Designing a nanobody against a Myxococcales DksA C4-type domain-containing protein

Target, the DksA C4-type domain-containing protein of a Myxococcales bacterium: MSDIEAPQWSVQTAETWIKALLPEPVIRSELPGDVVLLQAGDPGQVVVRLKPAALRIGVFSQRWWRDRGVLVDETLIAVPWVRLPSSLVHAQAVVRSLIEAATALRRSRYFHCEVCQQQRPPELQVATSTGKRTCQTCWAEQ

Starting nanobody, numbered sequentially along the chain: QVQLQESGGGLVQPGGSLRLSCAASGTISSRPVLGWYRQAPGKERELVASILWSGFTSYAESVEGRFTISRDNVKNTLYLQMNSLKPEDTAMYYCRDFARNSWGQGTQVTVSS

All structures and outcomes here are computed predictions, not laboratory measurements.

1. The binder's CDR2 rests Phe56 against target Ile77, Val79, Val94 and Leu98, while its Ser58 touches target Ile77 and hydrogen-bonds to the Ala78 backbone. Is it favourable to change phenylalanine 56 to tyrosine and serine 58 to glycine? Yes, predicted binding improves, and this becomes the parent sequence. Tyr56 keeps the same partners, and Gly58 only grazes target Ile77, Ala78 and Arg83. Glycine may allow a closer fit, but this design cannot separate the two replacements.

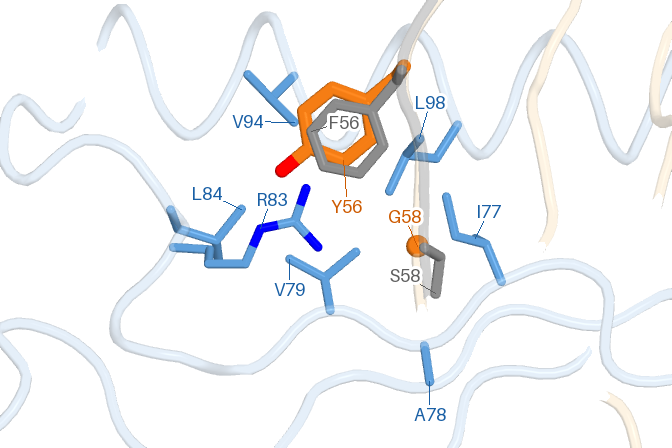
Phenylalanine 56 to tyrosine and serine 58 to glycine, with old side chains gray, new ones orange, and target residues including Ile77, Ala78 and Leu98 blue. Here and below, any dashes link polar atoms that lie close in one sampled model; the text goes by what most predictions agree on, which may be fewer bonds.

2. True or false: changing proline 32 to isoleucine, where CDR1 meets the target's helical Ala104 and Leu105, would cost some binding? False; predicted binding rises, and the replacement is kept. Ile32 makes no consistent contact, but binder Tyr59 gains a backbone-to-backbone hydrogen bond with target Ala78, and binder Glu61 and Glu64 reach target Ala54 and Pro80, respectively. Removing the rigid proline may let the binder settle differently.

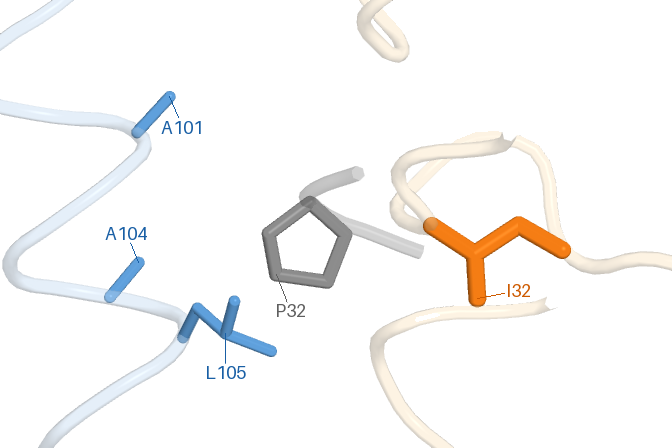
Proline 32 to isoleucine, beside target Ala101, Ala104 and Leu105.

3. Binder Arg96, in CDR3, forms a salt bridge with target Glu74 but lies near the similarly charged target Arg109. In what direction, if any, would arginine 96 to methionine move binding? Sharply downward, in the prediction. Met96 finds no stable partner, and binder Leu52 loses target Leu98. The salt bridge probably outweighs any repulsion.

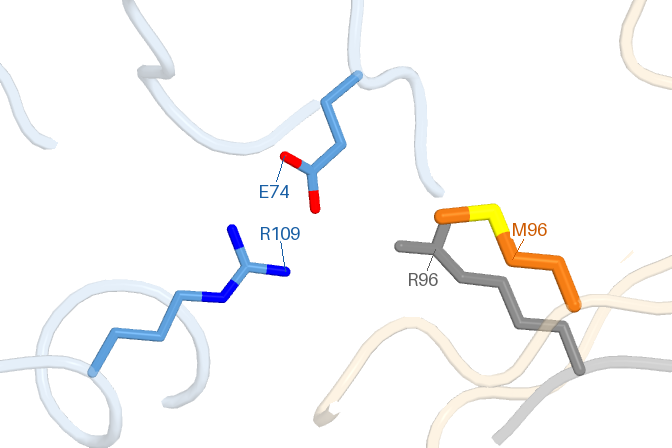
Arginine 96 to methionine, with target Glu74 and Arg109.

4. Binder Gly58 lightly brushes Ile77 and Ala78 on a target strand. Does glycine 58 to arginine strengthen the binder's hold? No, predicted binding is far weaker. No reliable bound arrangement emerges, probably because a long side chain has no room against the strand.

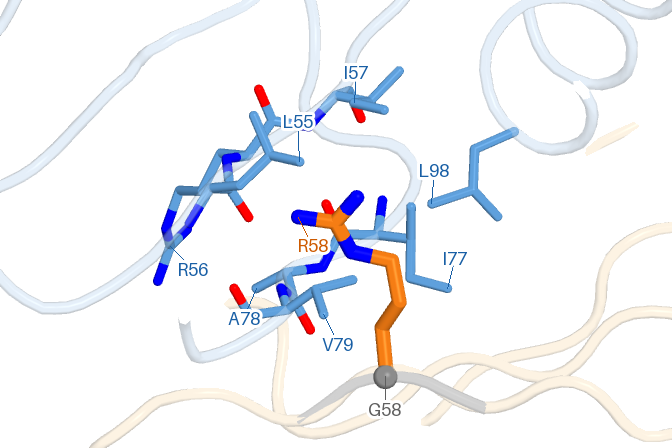
Glycine 58 to arginine, overlaid on the parent's pose near target Ile77, Ala78 and Val79.

5. Would arginine 96 to tyrosine, at the binder's salt bridge to target Glu74, count as affinity-maturing? No, it erodes predicted affinity. Tyr96 only skims target Glu74 and Arg109, and its neutral ring apparently cannot stand in for the charge pair.

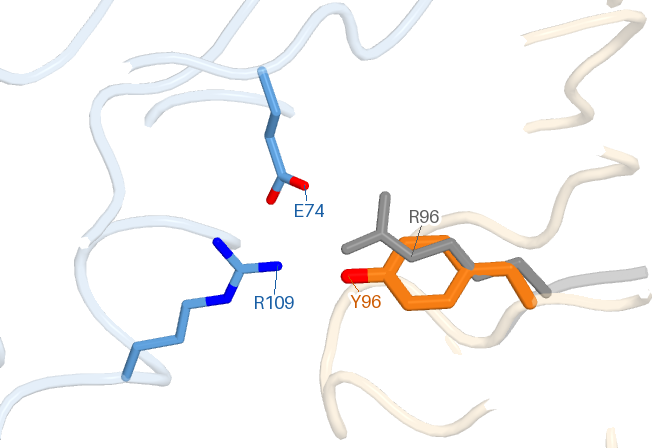
Arginine 96 to tyrosine, with target Glu74 and Arg109.

6. In the parent sequence, Trp53 of CDR2 has no consistent target contact, and Gly58 grazes target Ile77 and Ala78. Could you say whether tryptophan 53 to isoleucine plus glycine 58 to arginine is favourable? No, the pair is predicted to be highly unfavourable. The binder cannot be placed with confidence. Arg58 did that alone, so the effect of Ile53 remains unknown.

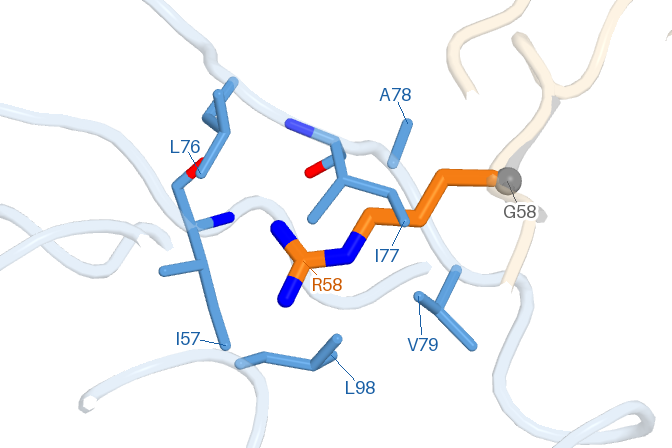
Glycine 58 to arginine, overlaid on the parent's pose near target Leu76, Ile77 and Ala78.

7. Binder Tyr56 lies against target Ile77, Val94 and Leu98. True or false: tyrosine 56 to aspartate would cost some binding? True, and the predicted loss is large. The complex has no dependable geometry, plausibly because a short, charged side chain is costly to bury in this hydrophobic patch.

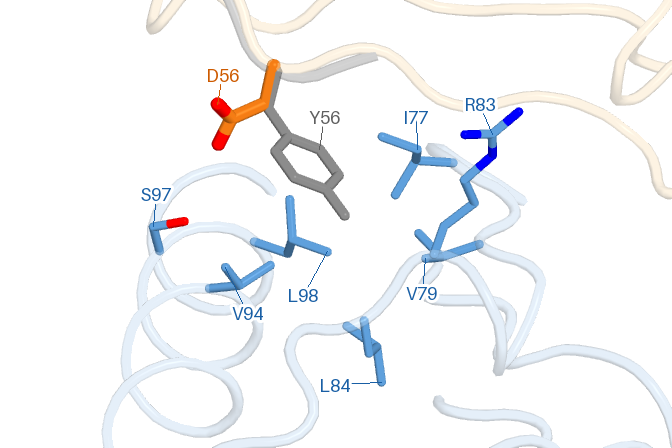
Tyrosine 56 to aspartate, overlaid on the parent's pose near target Ile77, Val94 and Leu98.

8. Binder Ser30, in CDR1, makes no lasting contact with the target. Which way, if any, would serine 30 to asparagine move binding? Upward, by prediction, and this becomes the parent sequence. Asn30 also lacks a regular partner, but binder Ile32 now meets target Ala101, and the binder's framework Leu47 meets target Leu76. The benefit may be indirect, perhaps through the shape of the loop.

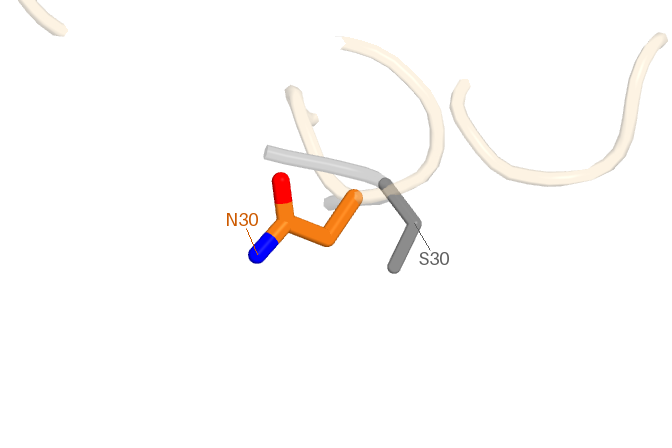
Serine 30 to asparagine, with no target residue near enough to draw.

9. Binder Leu52, in CDR2, nestles among target Ile77, Leu98 and Ala101. Does leucine 52 to methionine tighten the hold? No, modelled binding gets weaker. Met52 keeps the first two partners but loses Ala101, and binder Val33 loses target Leu76. Branched leucine seems to fill this space better than a flexible, unbranched chain.

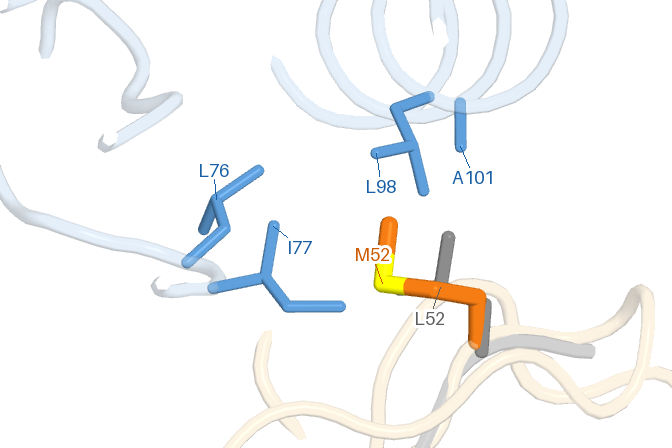
Leucine 52 to methionine, among target Leu76, Ile77, Leu98 and Ala101.

10. Would reverting tyrosine 56 to phenylalanine, where the binder covers target Ile77, Val94 and Leu98, mature affinity? No, predicted affinity stays about flat, and the parent sequence keeps tyrosine. Phe56 retains those contacts and adds target Val79, while binder Leu47 loses target Leu76. The hydroxyl looks dispensable, which suggests that Gly58 supplied the gain in design 1.

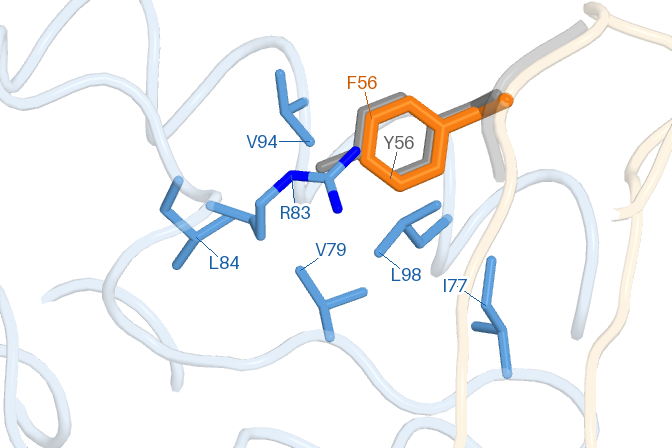
Tyrosine 56 to phenylalanine, with target Ile77, Val79, Val94 and Leu98.

11. Binder Tyr59, in CDR2, leans on target Arg83 and shares a backbone hydrogen bond with target Ala78. Is tyrosine 59 to tryptophan a favourable change? It is predicted to be roughly neutral and is not kept. Trp59 preserves both interactions and adds target Pro80, while binder Tyr56 reaches target Arg83. The backbone bond, available to either residue, may matter more than ring size.

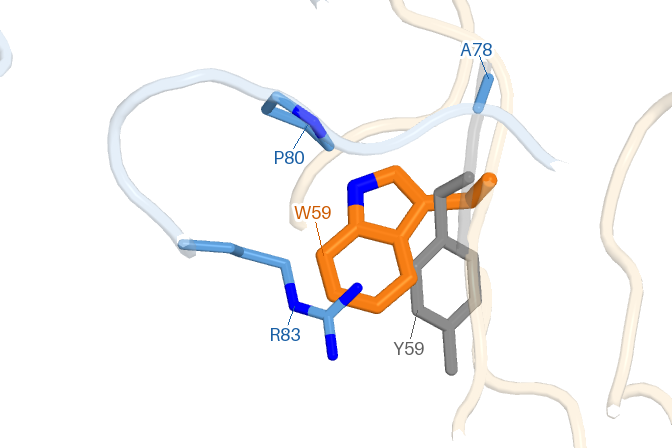
Tyrosine 59 to tryptophan, with target Ala78, Pro80 and Arg83.

12. Binder Thr57, in CDR2, hydrogen-bonds to target Arg83 through both backbone and side chain, and binder Arg96 pairs with target Glu74. True or false: threonine 57 to isoleucine plus arginine 96 to serine would cost binding? True, predicted binding falls steeply. Ile57 merely brushes target Ile77, and Ser96 has no stable partner. Binder Tyr37 gains a hydrogen bond to the target's Thr75 backbone, and binder Leu47 shifts from target Leu76 to Ile77. The lost polar links are the likely cause, though this design alone cannot divide the blame.

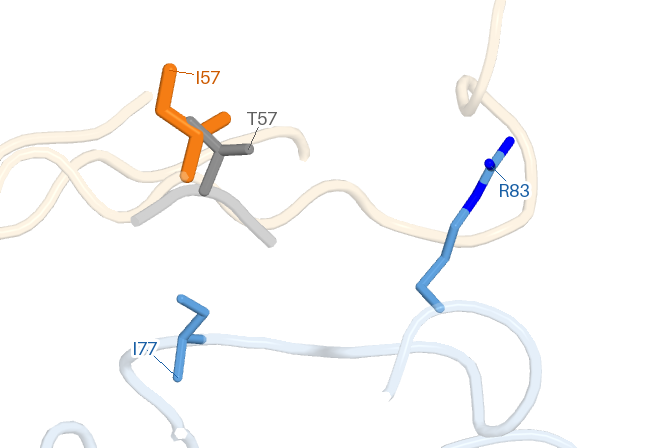
Threonine 57 to isoleucine, with target Ile77 and Arg83.

13. Binder Gly58 just reaches target Ile77, Ala78 and Arg83. In what direction, if any, would glycine 58 to proline move binding? Far downward, in the prediction. No trustworthy placement results. Proline adds bulk and restricts the backbone, either of which could spoil the fit along the target strand.

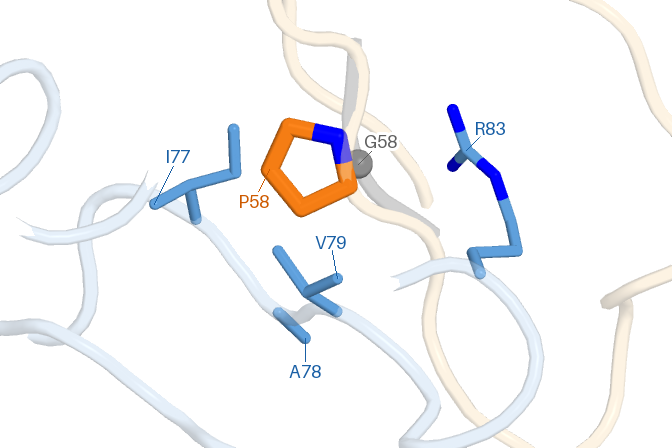
Glycine 58 to proline, overlaid on the parent's pose near target Ile77, Ala78 and Arg83.

14. Binder Ser50, in CDR2, hydrogen-bonds to the backbone of target Leu76. Does serine 50 to methionine strengthen the grip? No, computed binding is much weaker. The binder sits differently, with Met50 against target Leu76, Ala101 and Leu105. Trading a small hydroxyl-bearing side chain for a long nonpolar one probably disrupts the original fit.

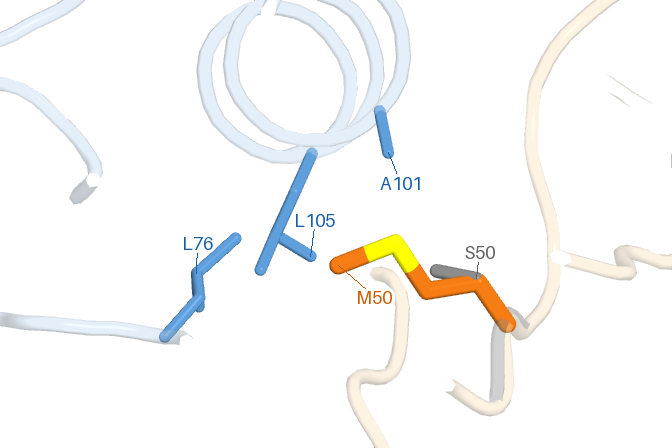
Serine 50 to methionine, with the old binder overlaid on the new pose near target Leu76, Ala101 and Leu105.

15. Would glycine 58 to valine, where the binder skims target Ile77, Ala78 and Arg83, be affinity-maturing? No, it severely erodes predicted affinity. The binder's position becomes uncertain, suggesting that even a modest branched side chain is too large here.

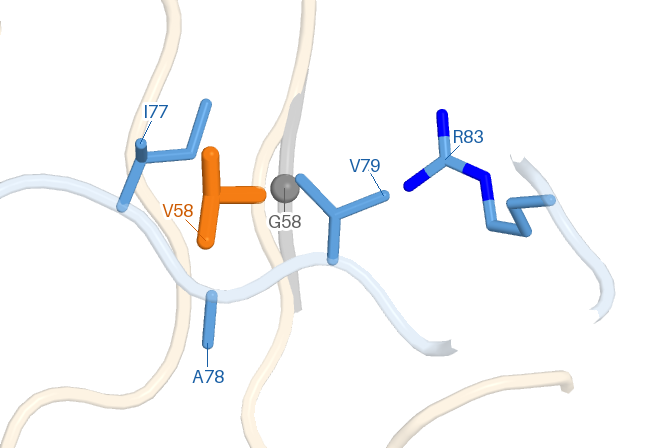
Glycine 58 to valine, overlaid on the parent's pose near target Ile77, Ala78 and Arg83.

16. Could you say whether arginine 96 to serine alone, at the binder's salt bridge to target Glu74, is favourable? No, it is predicted to be unfavourable. Ser96 holds no consistent contact, so every replacement tried here gives up the bridge and fares worse. The drop is milder than in design 12, implying that Ile57 added harm there.

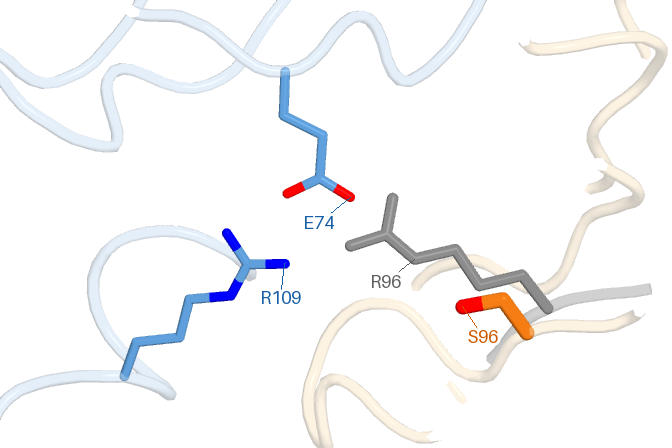
Arginine 96 to serine, with target Glu74 and Arg109.

17. True or false: tyrosine 56 to leucine, where the binder's ring covers target Ile77, Val94 and Leu98, would cost some binding? True, predicted binding declines. Leu56 keeps target Val94 and Leu98 but loses Ile77, and binder Leu47 loses target Leu76. Leucine suits the oily surface better than aspartate, but an aromatic ring seems to span it more fully.

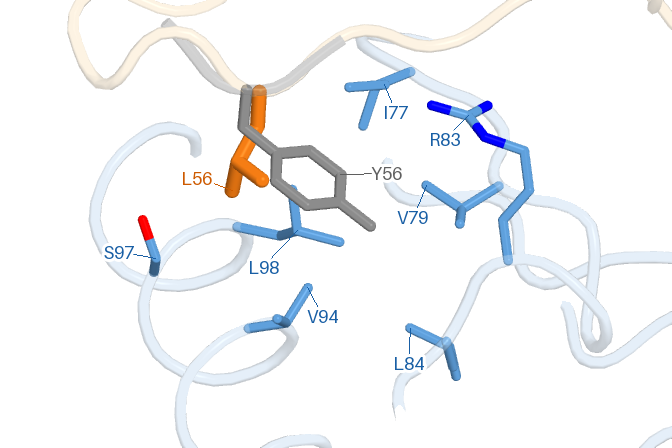
Tyrosine 56 to leucine, with target Ile77, Val94 and Leu98.

18. Which way, if any, would binding move with glycine 58 to lysine, at the binder's light contact with target Ile77, Ala78 and Arg83? Steeply downward, by prediction. No convincing complex forms. Arginine, proline and valine behave alike, which points to lack of space more than to charge.

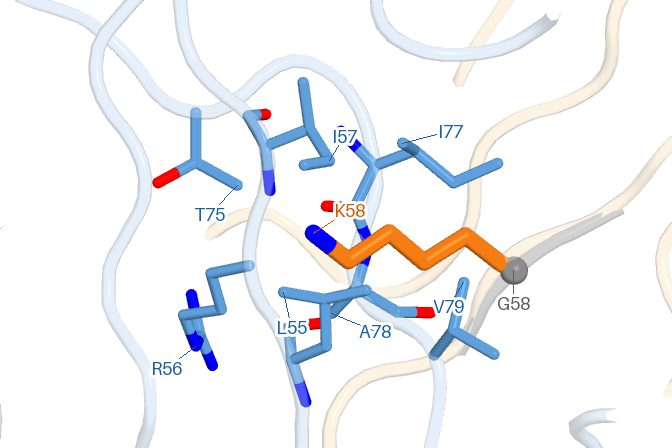
Glycine 58 to lysine, overlaid on the parent's pose near target Ile77, Ala78 and Val79.

The best sequence overall is design 8, which is predicted to bind far better than the start. It carries serine 30 to asparagine, proline 32 to isoleucine, phenylalanine 56 to tyrosine and serine 58 to glycine.

Final nanobody: QVQLQESGGGLVQPGGSLRLSCAASGTISNRIVLGWYRQAPGKERELVASILWSGYTGYAESVEGRFTISRDNVKNTLYLQMNSLKPEDTAMYYCRDFARNSWGQGTQVTVSS

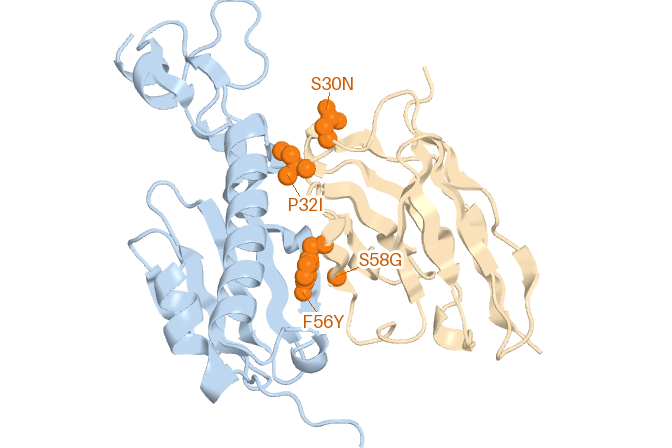
The final complex, with the target pale blue, the binder pale orange, and side chains that differ from the start as orange spheres.

The predictions favour a binder that lies close along the target strand from Glu74 to Val79 and covers the neighbouring helix. In the confidently modelled final interface, CDR2 does much of the work. It does best with a small hydrogen-bonding Ser50, a branched hydrophobic Leu52, tyrosine or phenylalanine at 56, and glycine at 58. Binder Thr57 appears valuable for bonding to target Arg83, while position 59 bonds to target Ala78 through its backbone and accepts tyrosine or tryptophan.

In CDR3, the predictions favour positively charged Arg96 opposite target Glu74. In CDR1 they favour Asn30 and Ile32, perhaps partly for indirect reasons. Binder Val33, Leu47 and Phe98 all touch target Leu76, though their preferences are untested. The changes to avoid are bulk or proline at 58, methionine at 50 or 52, aspartate or loss of the ring at 56, and loss of the charge at 96.